Lab notebook: antibody Fv variants against the transcriptional regulator YhcF

The target is YhcF, a DNA-binding transcriptional regulator of the GntR family from Eubacteriales. The structures and binding outcomes in this document are all computed predictions; none has been measured.

Target sequence: MIKFNESTPIYMQMIQKIKADIVAGKLKGGEKMLSVREFSESFKVNPNTVQRVFQELEREGITYSQRGIGTFIVDSDELLNQLKNTQAQKYAKRFVDEMTELGMSKEEISKYLIKVLGE

The binder is an antibody Fv, a heavy-chain variable domain paired with a light-chain one. Residues are numbered sequentially along each chain as shown, not by an antibody numbering scheme.

Starting design: VH: QVQLQQPGAELVKPGASVKLSCKASGYTLKDTFFNWVKQRPGQGLEWIGNIDTDEGNTHYNEKFKNKATLTVDTSSSTAYMQLSSLTSDDSAVYYCANETHTGYYWGQGTLVTVSA VL: DIVMTQAAPSVPVTPGESVSISCRSSKSLALPSGVILLYWFLQRPGQSPQLLIYRLSKRFSGVPDRFSGSGSGTAFTLRISRVEAEDVGVYYCLQTPGDEDTFGAGTKLELK

Modelled complex:
């Protein structure tokens, strides 16, 4: 069961969960997404919210719909790499920002990163 | 593999109606369309319309909207097309085809001959 | 309404040659994702049509790798390398993104 926080719109949380599942390999390229109804029941979310999730995923090029047949994850190594790279850049920026707030220099941040990689 | 069974021929009189059948086997009919296609002798393929197997929603070529009526019986895995008010222009081979995400399977066609 | 145009009504070929069959659409067939819903069919003399290619470039199960599909949003090509005698017949493209599905008029592949 997915727990939704109250500070972020539900449809955004669902989109991020689906992207994470694609990156993790839990959802594969070419795989059929649950229908709006199945998604709504499984996540206990209003069908209109699920429809918005599907619209946004298709706009981003992550899924496509074949009318009357279903919604499918785009089968593309380029997409998978783009999703991984986007998320990695986001984590790296957050790490650097937070370390900079502690007053660390670029050299100090690099040293901590190398230390964590050696652990 | 989907297999579609259509009757080979129908001989009908002008002004009558005919109901063509298309029985599917070898696959569960879910998340698919039945498409119907007309082909006159020596001519190309002309899409008539389709019907989905889940909700029975239909889409028609505007040319055939008042000529063809599509239905599906999911319990028997059979799609039907009724052609009404037949004229000699309706003499053709009529194919059914089952459209899936990764496939498009054709029946052998029914030859409809409209003759006085 | 999307018009599909196959400009060549026939293409003569010698066995062993490679040929390309063209199809154009009056509007883009690309979905917002960039996926292109385009089919290629072969109808051999006296037979029902059979699927060769779906979603622009995917070969249907059992179709030899000498058949390949490619294209952009409005211009599409079926390439047949090393044509064999059994490849003779009429080739049709089909679009499904439109409000109505539409076939091209067909291109007949004939042996010289």
């Amino acid at each position: 069961m997915i727990k939704f926080n109250e500070s972020t719109p539900i449809y955004m949380q669902m989109i991020q969960k689906i992207k994470a599942d694609i990156v993790a390999g839990k959802l594969k390229g070419g795989e059929k997404m649950l229908s709006v109804r199945e998604f709504s029941e499984s996540f206990k979310v209003n069908p209109n919210t699920v429809q918005r999730v599907f619209q946004e995923l298709e706009r981003e090029g992550i899924t496509y719909s074949q009318r009357g047949i279903g919604t499918f994850i785009v089968d593309s190594d380029e997409l998978l790499n783009q999703l991984k790279n986007t998320q990695a850049q986001k984590y790296a920026k957050r790490f650097v920002d937070e370390m900079t707030e502690l007053g660390m220099s670029k050299e100090e941040i690099s040293k901590y990163l190398i230390k964590v990689l050696g652990e | 593999q989907v297999q579609l069974q259509q009757p080979g021929a129908e001989l009908v009189k002008p002004g009558a109606s005919v109901k063509l059948s298309c029985k599917a086997s070898g696959y569960t009919l879910k998340d698919t369309f039945f498409n119907w296609v007309k082909q006159r002798p020596g001519q190309g393929l002309e899409w008539i319309g389709n019907i989905d197997t889940d909700e029975g929603n239909t889409h028609y070529n505007e040319k055939f909207k008042n000529k063809a009526t599509l239905t599906v019986d999911t319990s028997s895995s059979t799609a039907y097309m009724q052609l009404s008010s037949l004229t000699s222009d309706d003499s053709a081979v009529y194919y059914c085809a089952n459209e899936t995400h990764t496939g498009y399977y054709w029946g052998q066609g029914t030859l409809v001959t409209v003759s006085a | 309404d999307i018009v599909m145009t196959q400009a060549a009504p026939s293409v003569p070929v010698t066995p062993g040659e490679s040929v390309s069959i063209s199809c154009r659409s009056s509007k883009s067939l690309a979905l917002p994702s960039g996926v292109i819903l385009l089919y290629w069919f072969l109808q051999r003399p006296g037979q029902s049509p059979q699927l060769l290619i779906y979603r622009l470039s995917k070969r249907f199960s059992g179709v030899p790798d000498r058949f390949s599909g490619s294209g952009s949003g409005t211009a599409f090509t079926l390439r047949i390398s090393r044509v064999e005698a059994e490849d003779v017949g009429v080739y049709y493209c089909l679009q499904t993104p439109g409000d109505e599905d539409t076939f091209g008029a067909g291109t007949k592949l004939e042996l010289k």

In the predicted complex, both chains meet the strands of the target and the loops beside them. On the heavy-chain side, Asp31 in CDR-H1 forms a salt bridge with target Lys32 and lies against target Ile69. Phe33, also in CDR-H1, covers target Arg67, Gly68 and Ile69. In CDR-H3, Glu99 rests on Ile69, while His101 hydrogen-bonds to target Tyr64 and touches Phe72. On the light-chain side, CDR-L1 supplies Leu31 and Val35 against Tyr64, Pro32 against Glu58, Ser33 against Gly61, and Tyr39 with a hydrogen bond to Gln66. Arg55 in CDR-L2 hydrogen-bonds to Tyr64, and the backbones of Thr96 and Gly98 in CDR-L3 hydrogen-bond to Arg67. This design is the first baseline.

1. The first mutant carries two substitutions, heavy-chain D31G in CDR-H1 and light-chain S33D in CDR-L1. It is expected to be a weaker binder than the baseline, which stays in place. Heavy-chain Asp31 had paired its negative charge with target Lys32, and glycine has no side chain to do so. Light-chain Ser33 had sat against target Gly61; the model gives neither replacement a reliable position. The lost charge pair is a likely contributor, but the two changes cannot be separated.

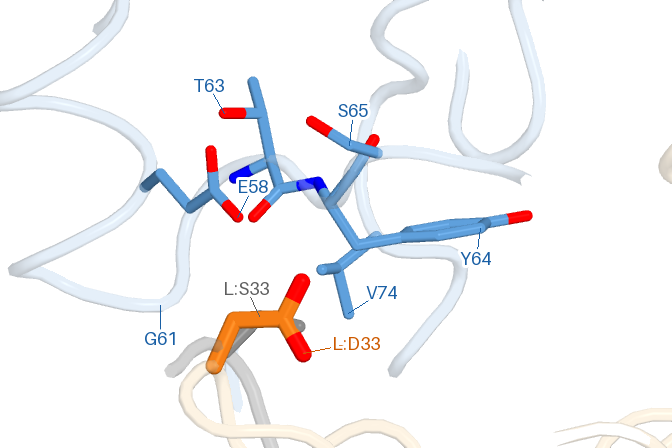
Close-up of light-chain S33D, with the old side chain in gray, the new one in orange and target residues, among them Glu58, Gly61 and Tyr64, in blue. Here and below, any dashes link polar atoms that lie close in one sampled model; the description keeps to bonds found in a majority of the models.

2. Light-chain G98W puts the largest natural side chain at a CDR-L3 position that had none. This mutant scores below the baseline and is not carried forward. Gly98 had offered its backbone for a hydrogen bond with target Arg67, and with tryptophan there the model no longer places the residue with confidence. The added bulk probably disturbs the local arrangement that the backbone contact needs.

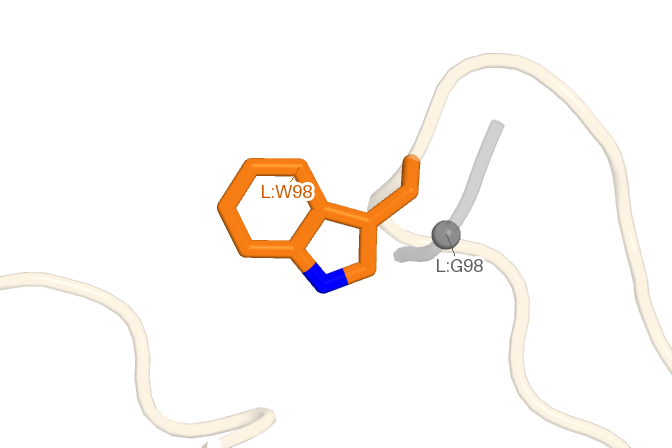
Close-up of light-chain G98W, where no target residue is close enough to be drawn.

3. Two substitutions come together here: heavy-chain E99Q in CDR-H3 and light-chain L37F in CDR-L1. The mutant is expected to be a stronger binder and becomes the new baseline. Light-chain Leu37 had only grazed target Ser65, whereas Phe37 lies against Tyr64, Ser65 and Gln66. Heavy-chain Gln99 makes only light contact with Gln66 and Ile69, less than Glu99 had made with Ile69. Elsewhere, heavy-chain His59 gains contact with Arg67, while light-chain Leu31 loses Tyr64 and Pro32 loses Glu58. The broader aromatic surface of Phe37 plausibly helps, though the pairing leaves its share unproven.

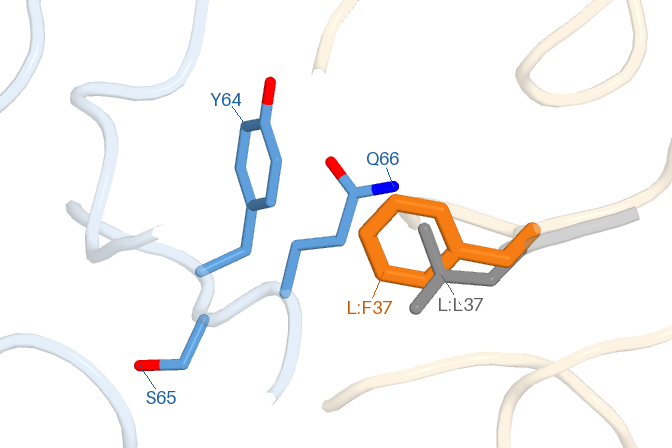
Close-up of light-chain L37F with target residues Tyr64, Ser65 and Gln66.

4. Light-chain P32Q and S33G change two neighbors in CDR-L1. The mutant scores far below the baseline, which is kept. In that baseline, Pro32 rests on target Arg59 and Ser33 on target Gly61; after the change, neither residue has a dependable predicted position. Glycine adds backbone freedom and glutamine replaces a rigid residue with a flexible one, so a looser loop is a reasonable inference. Which substitution does more of the harm is unresolved.

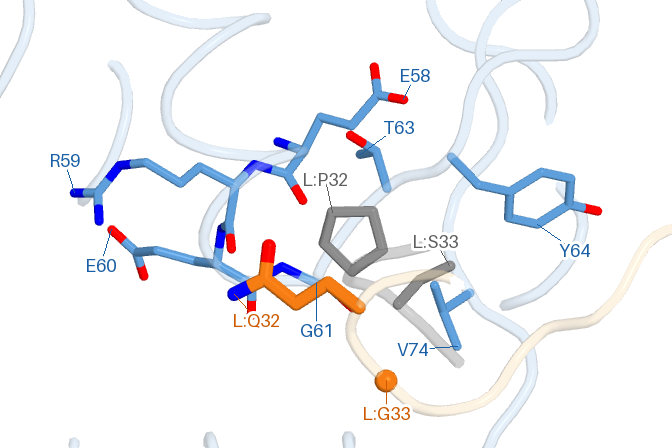
Close-up of light-chain P32Q and S33G, laid onto the earlier design's pose, with target residues including Glu58, Arg59 and Gly61.

5. Light-chain D99W replaces a small acidic residue in CDR-L3 with a large aromatic one. It is expected to be a weaker binder, so the baseline is unchanged. Asp99 had made only slight contact with target Arg67, and the model cannot settle where Trp99 goes. Losing a negative charge near a positively charged arginine may explain part of the drop, and the jump in size may add to it.

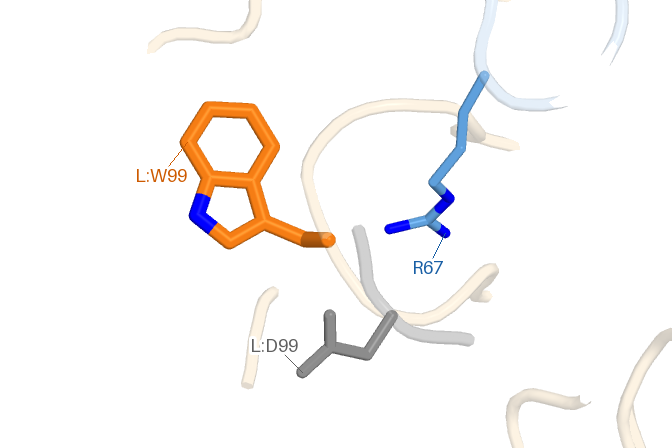
Close-up of light-chain D99W with target residue Arg67.

6. Light-chain G98S adds a small polar side chain in CDR-L3. The mutant scores level with the baseline, and the substitution is not adopted. The backbone hydrogen bond from position 98 to target Arg67 is present before and after. Because that contact does not depend on a side chain, a group as small as serine's can apparently be added without cost.

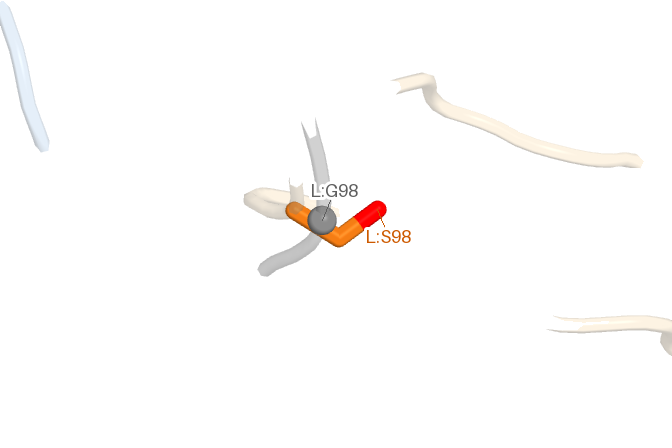
Close-up of light-chain G98S, where no target residue is close enough to be drawn.

7. Heavy-chain D31Y in CDR-H1 is joined by heavy-chain H59M in CDR-H2. Together they score below the baseline, which remains the reference. Tyr31 still lies against target Lys32 and Ile69 and gains a hydrogen bond to target Glu38, but the salt bridge between Asp31 and Lys32 is gone. Met59 keeps the contact with Arg67 that His59 had made. The likeliest reading is that tyrosine's new contacts do not make up for the missing charge pair, although a cost from H59M cannot be excluded.

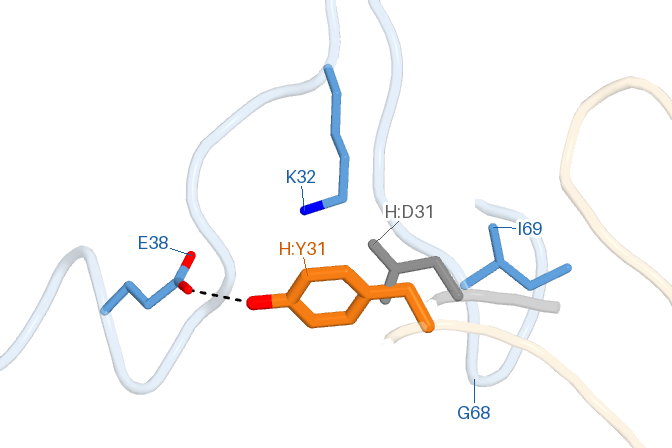
Close-up of heavy-chain D31Y with target residues Lys32, Glu38, Gly68 and Ile69.

8. Two CDR-L1 positions change in this mutant, through light-chain S33R and F37Y. It is expected to be a far weaker binder, and neither substitution is kept. Ser33 had sat against target Gly61, and Phe37 had spread over Tyr64, Ser65 and Gln66; the model places neither Arg33 nor Tyr37 with confidence. Arginine is much longer than serine and brings a charge, which may not suit the space beside Gly61. Tyrosine differs from phenylalanine only by a hydroxyl group, but its own effect is not isolated here.

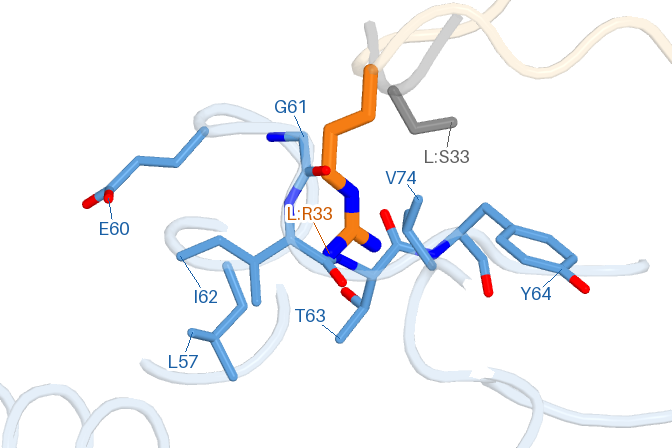
Close-up of light-chain S33R, laid onto the earlier design's pose, with target residues including Glu60, Gly61 and Tyr64.

9. Light-chain G98A adds a single methyl group in CDR-L3. No real difference from the baseline is predicted, and glycine stays. The backbone of Ala98 makes the same hydrogen bond to target Arg67 that Gly98 made. As with serine, the small side chain seems to leave this contact undisturbed.

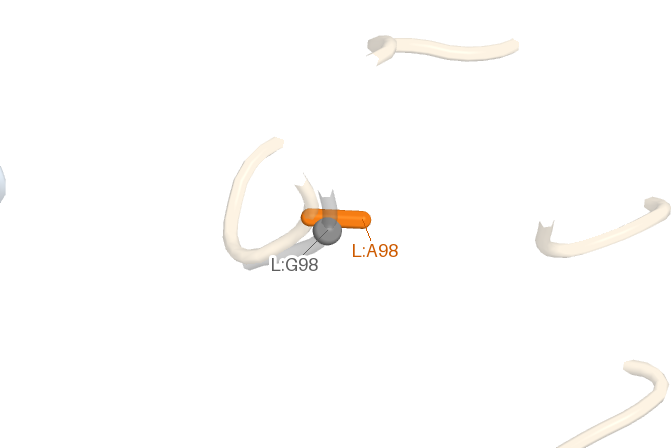
Close-up of light-chain G98A, where no target residue is close enough to be drawn.

10. Heavy-chain T100L swaps a small polar residue of CDR-H3 for a larger greasy one. The result is on a par with the baseline, which carries on unchanged. Thr100 had only brushed target Gln66 and Ile69, and Leu100 does the same. The extra hydrophobic surface gains no firmer contact, which fits the flat outcome.

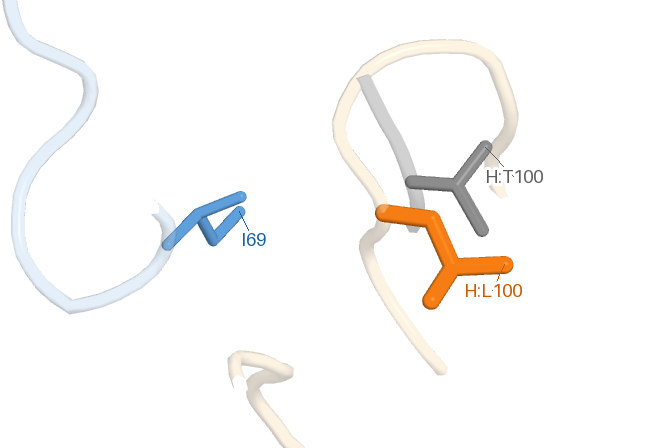
Close-up of heavy-chain T100L with target residue Ile69.

11. Heavy-chain T32N exchanges one modest polar side chain for another in CDR-H1. The mutant is predicted to bind about as well as the baseline, and threonine is retained. Both Thr32 and Asn32 make just marginal contact with target Gly68 and Ile69. With so little resting on this side chain, the swap has little to alter.

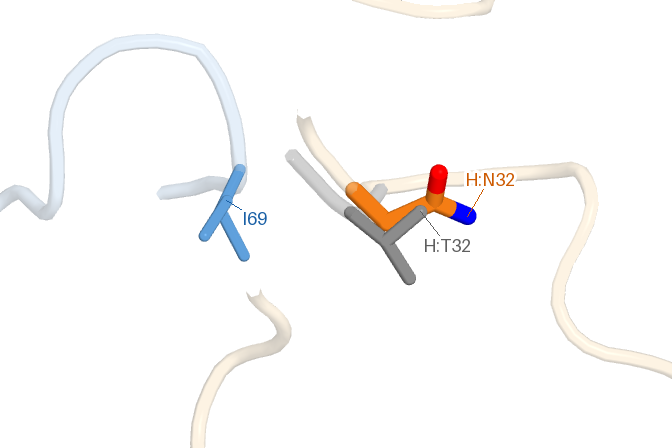
Close-up of heavy-chain T32N with target residue Ile69.

12. Heavy-chain F33V trims a large aromatic residue in CDR-H1 to a small branched one. This mutant scores far above the baseline and replaces it. Phe33 had covered target Arg67, Gly68 and Ile69; Val33 keeps Gly68 and Ile69 but gives up Arg67. Around it, heavy-chain Asp52 now rests on Gly68, and heavy-chain Gln99 now sits firmly on Ile69. A smaller side chain may let these neighbors approach more closely, though the contacts alone do not account for so large a gain.

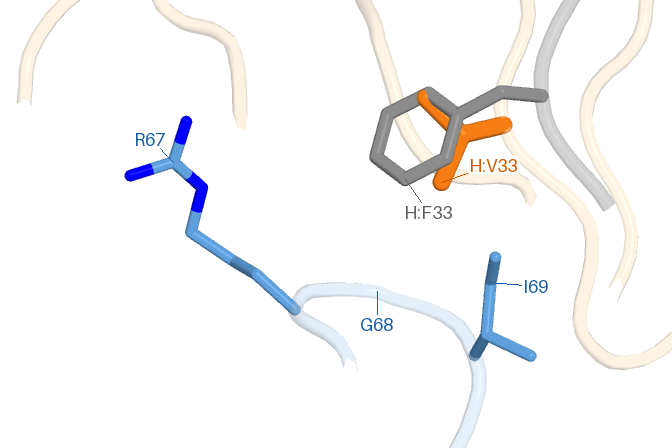
Close-up of heavy-chain F33V with target residues Arg67, Gly68 and Ile69.

13. Heavy-chain D54E in CDR-H2 is combined with heavy-chain Q99L in CDR-H3. The pair leaves the predicted ranking essentially where it was, so the baseline holds. Asp54 had no steady contact with the target, and Glu54 gains only a faint one with Arg37. Leu99 lies against target Ile69 just as Gln99 did. The contacts barely shift, in keeping with the result.

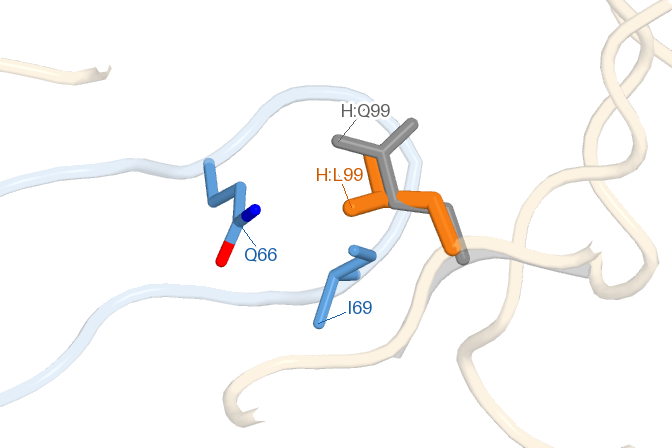
Close-up of heavy-chain Q99L with target residues Gln66 and Ile69.

14. Light-chain G98S appears again, now on the baseline that carries heavy-chain Val33. It again scores about the same, and glycine remains. The backbone hydrogen bond to target Arg67 is once more preserved, so the tolerance for serine holds in both settings.

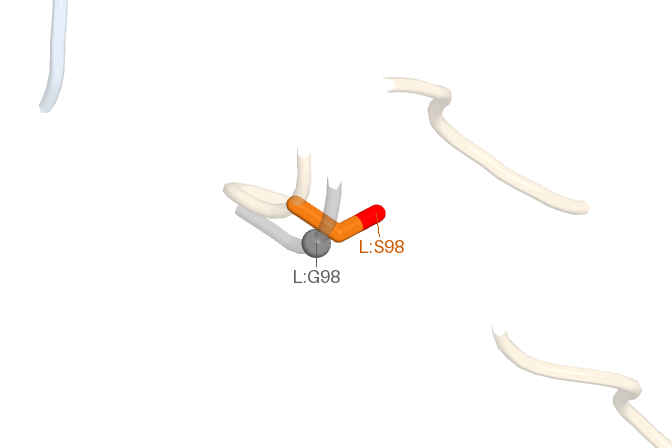
Close-up of light-chain G98S, where no target residue is close enough to be drawn.

15. Heavy-chain T53V in CDR-H2 and light-chain P97V in CDR-L3 form the next mutant. It is neither a better nor a worse predicted binder to any meaningful degree, and the baseline stands. None of the four residues, old or new, has a steady contact with the target, so a neutral result is unsurprising.

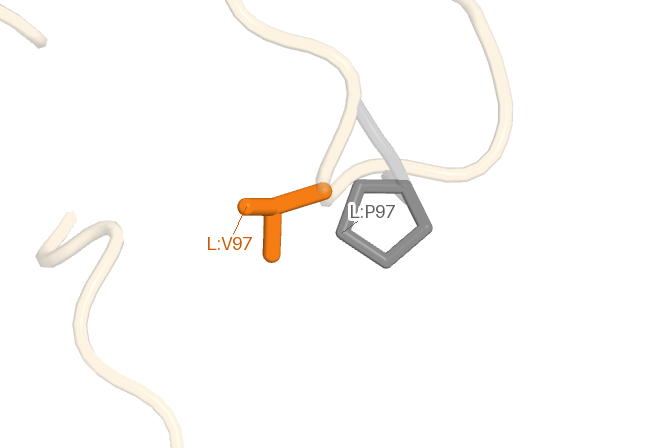
Close-up of light-chain P97V, where no target residue is close enough to be drawn.

The best design overall is the baseline set by mutant 12. It differs from the start by heavy-chain F33V and E99Q and light-chain L37F, and it is predicted to bind far better than the starting design, with moderate confidence in its interface.

Final design: VH: QVQLQQPGAELVKPGASVKLSCKASGYTLKDTVFNWVKQRPGQGLEWIGNIDTDEGNTHYNEKFKNKATLTVDTSSSTAYMQLSSLTSDDSAVYYCANQTHTGYYWGQGTLVTVSA VL: DIVMTQAAPSVPVTPGESVSISCRSSKSLALPSGVIFLYWFLQRPGQSPQLLIYRLSKRFSGVPDRFSGSGSGTAFTLRISRVEAEDVGVYYCLQTPGDEDTFGAGTKLELK

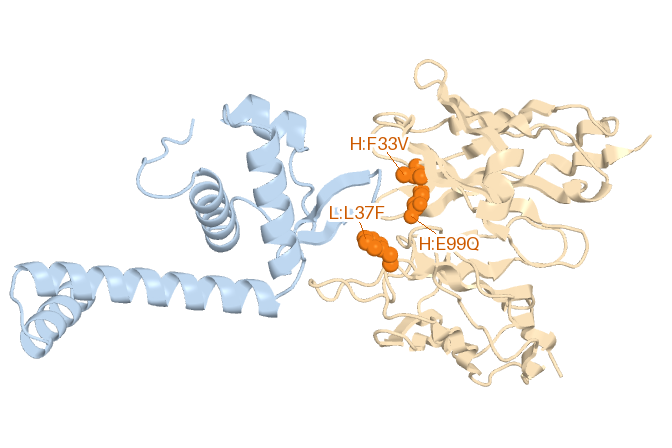
The whole final complex, with the target in pale blue, the binder in pale orange and the side chains that differ from the start as orange spheres.

What the predictions favor against this target is a close fit over its strands and neighboring loops, with charge in a few chosen places. At heavy-chain position 33, a small hydrophobic valine against Gly68 and Ile69 is much preferred to phenylalanine, the clearest single result here. At heavy-chain position 31, an acidic residue facing Lys32 is favored; both glycine and tyrosine do worse, though each was tested alongside another change. Light-chain position 37 appears to want a broad aromatic phenylalanine against Tyr64, Ser65 and Gln66, with the same caution.

In CDR-L1, keeping light-chain Pro32 and Ser33 is the safer choice. Every mutant that alters Ser33 falls, whether to aspartate, glycine or arginine, but always with a second substitution present. In CDR-L3, light-chain position 98 needs its backbone free to reach Arg67: glycine, alanine and serine serve equally, while tryptophan is best avoided. Tryptophan is also unfavorable at light-chain position 99, where aspartate sits near the same arginine.

Heavy-chain positions 32 and 100 tolerate the swaps tried, and position 99 accepts glutamine or leucine against Ile69. Heavy-chain His101 and light-chain Val35, Tyr39 and Arg55 also contact the target, mostly around Tyr64 and Gln66, but they were never varied, so their importance remains an open question.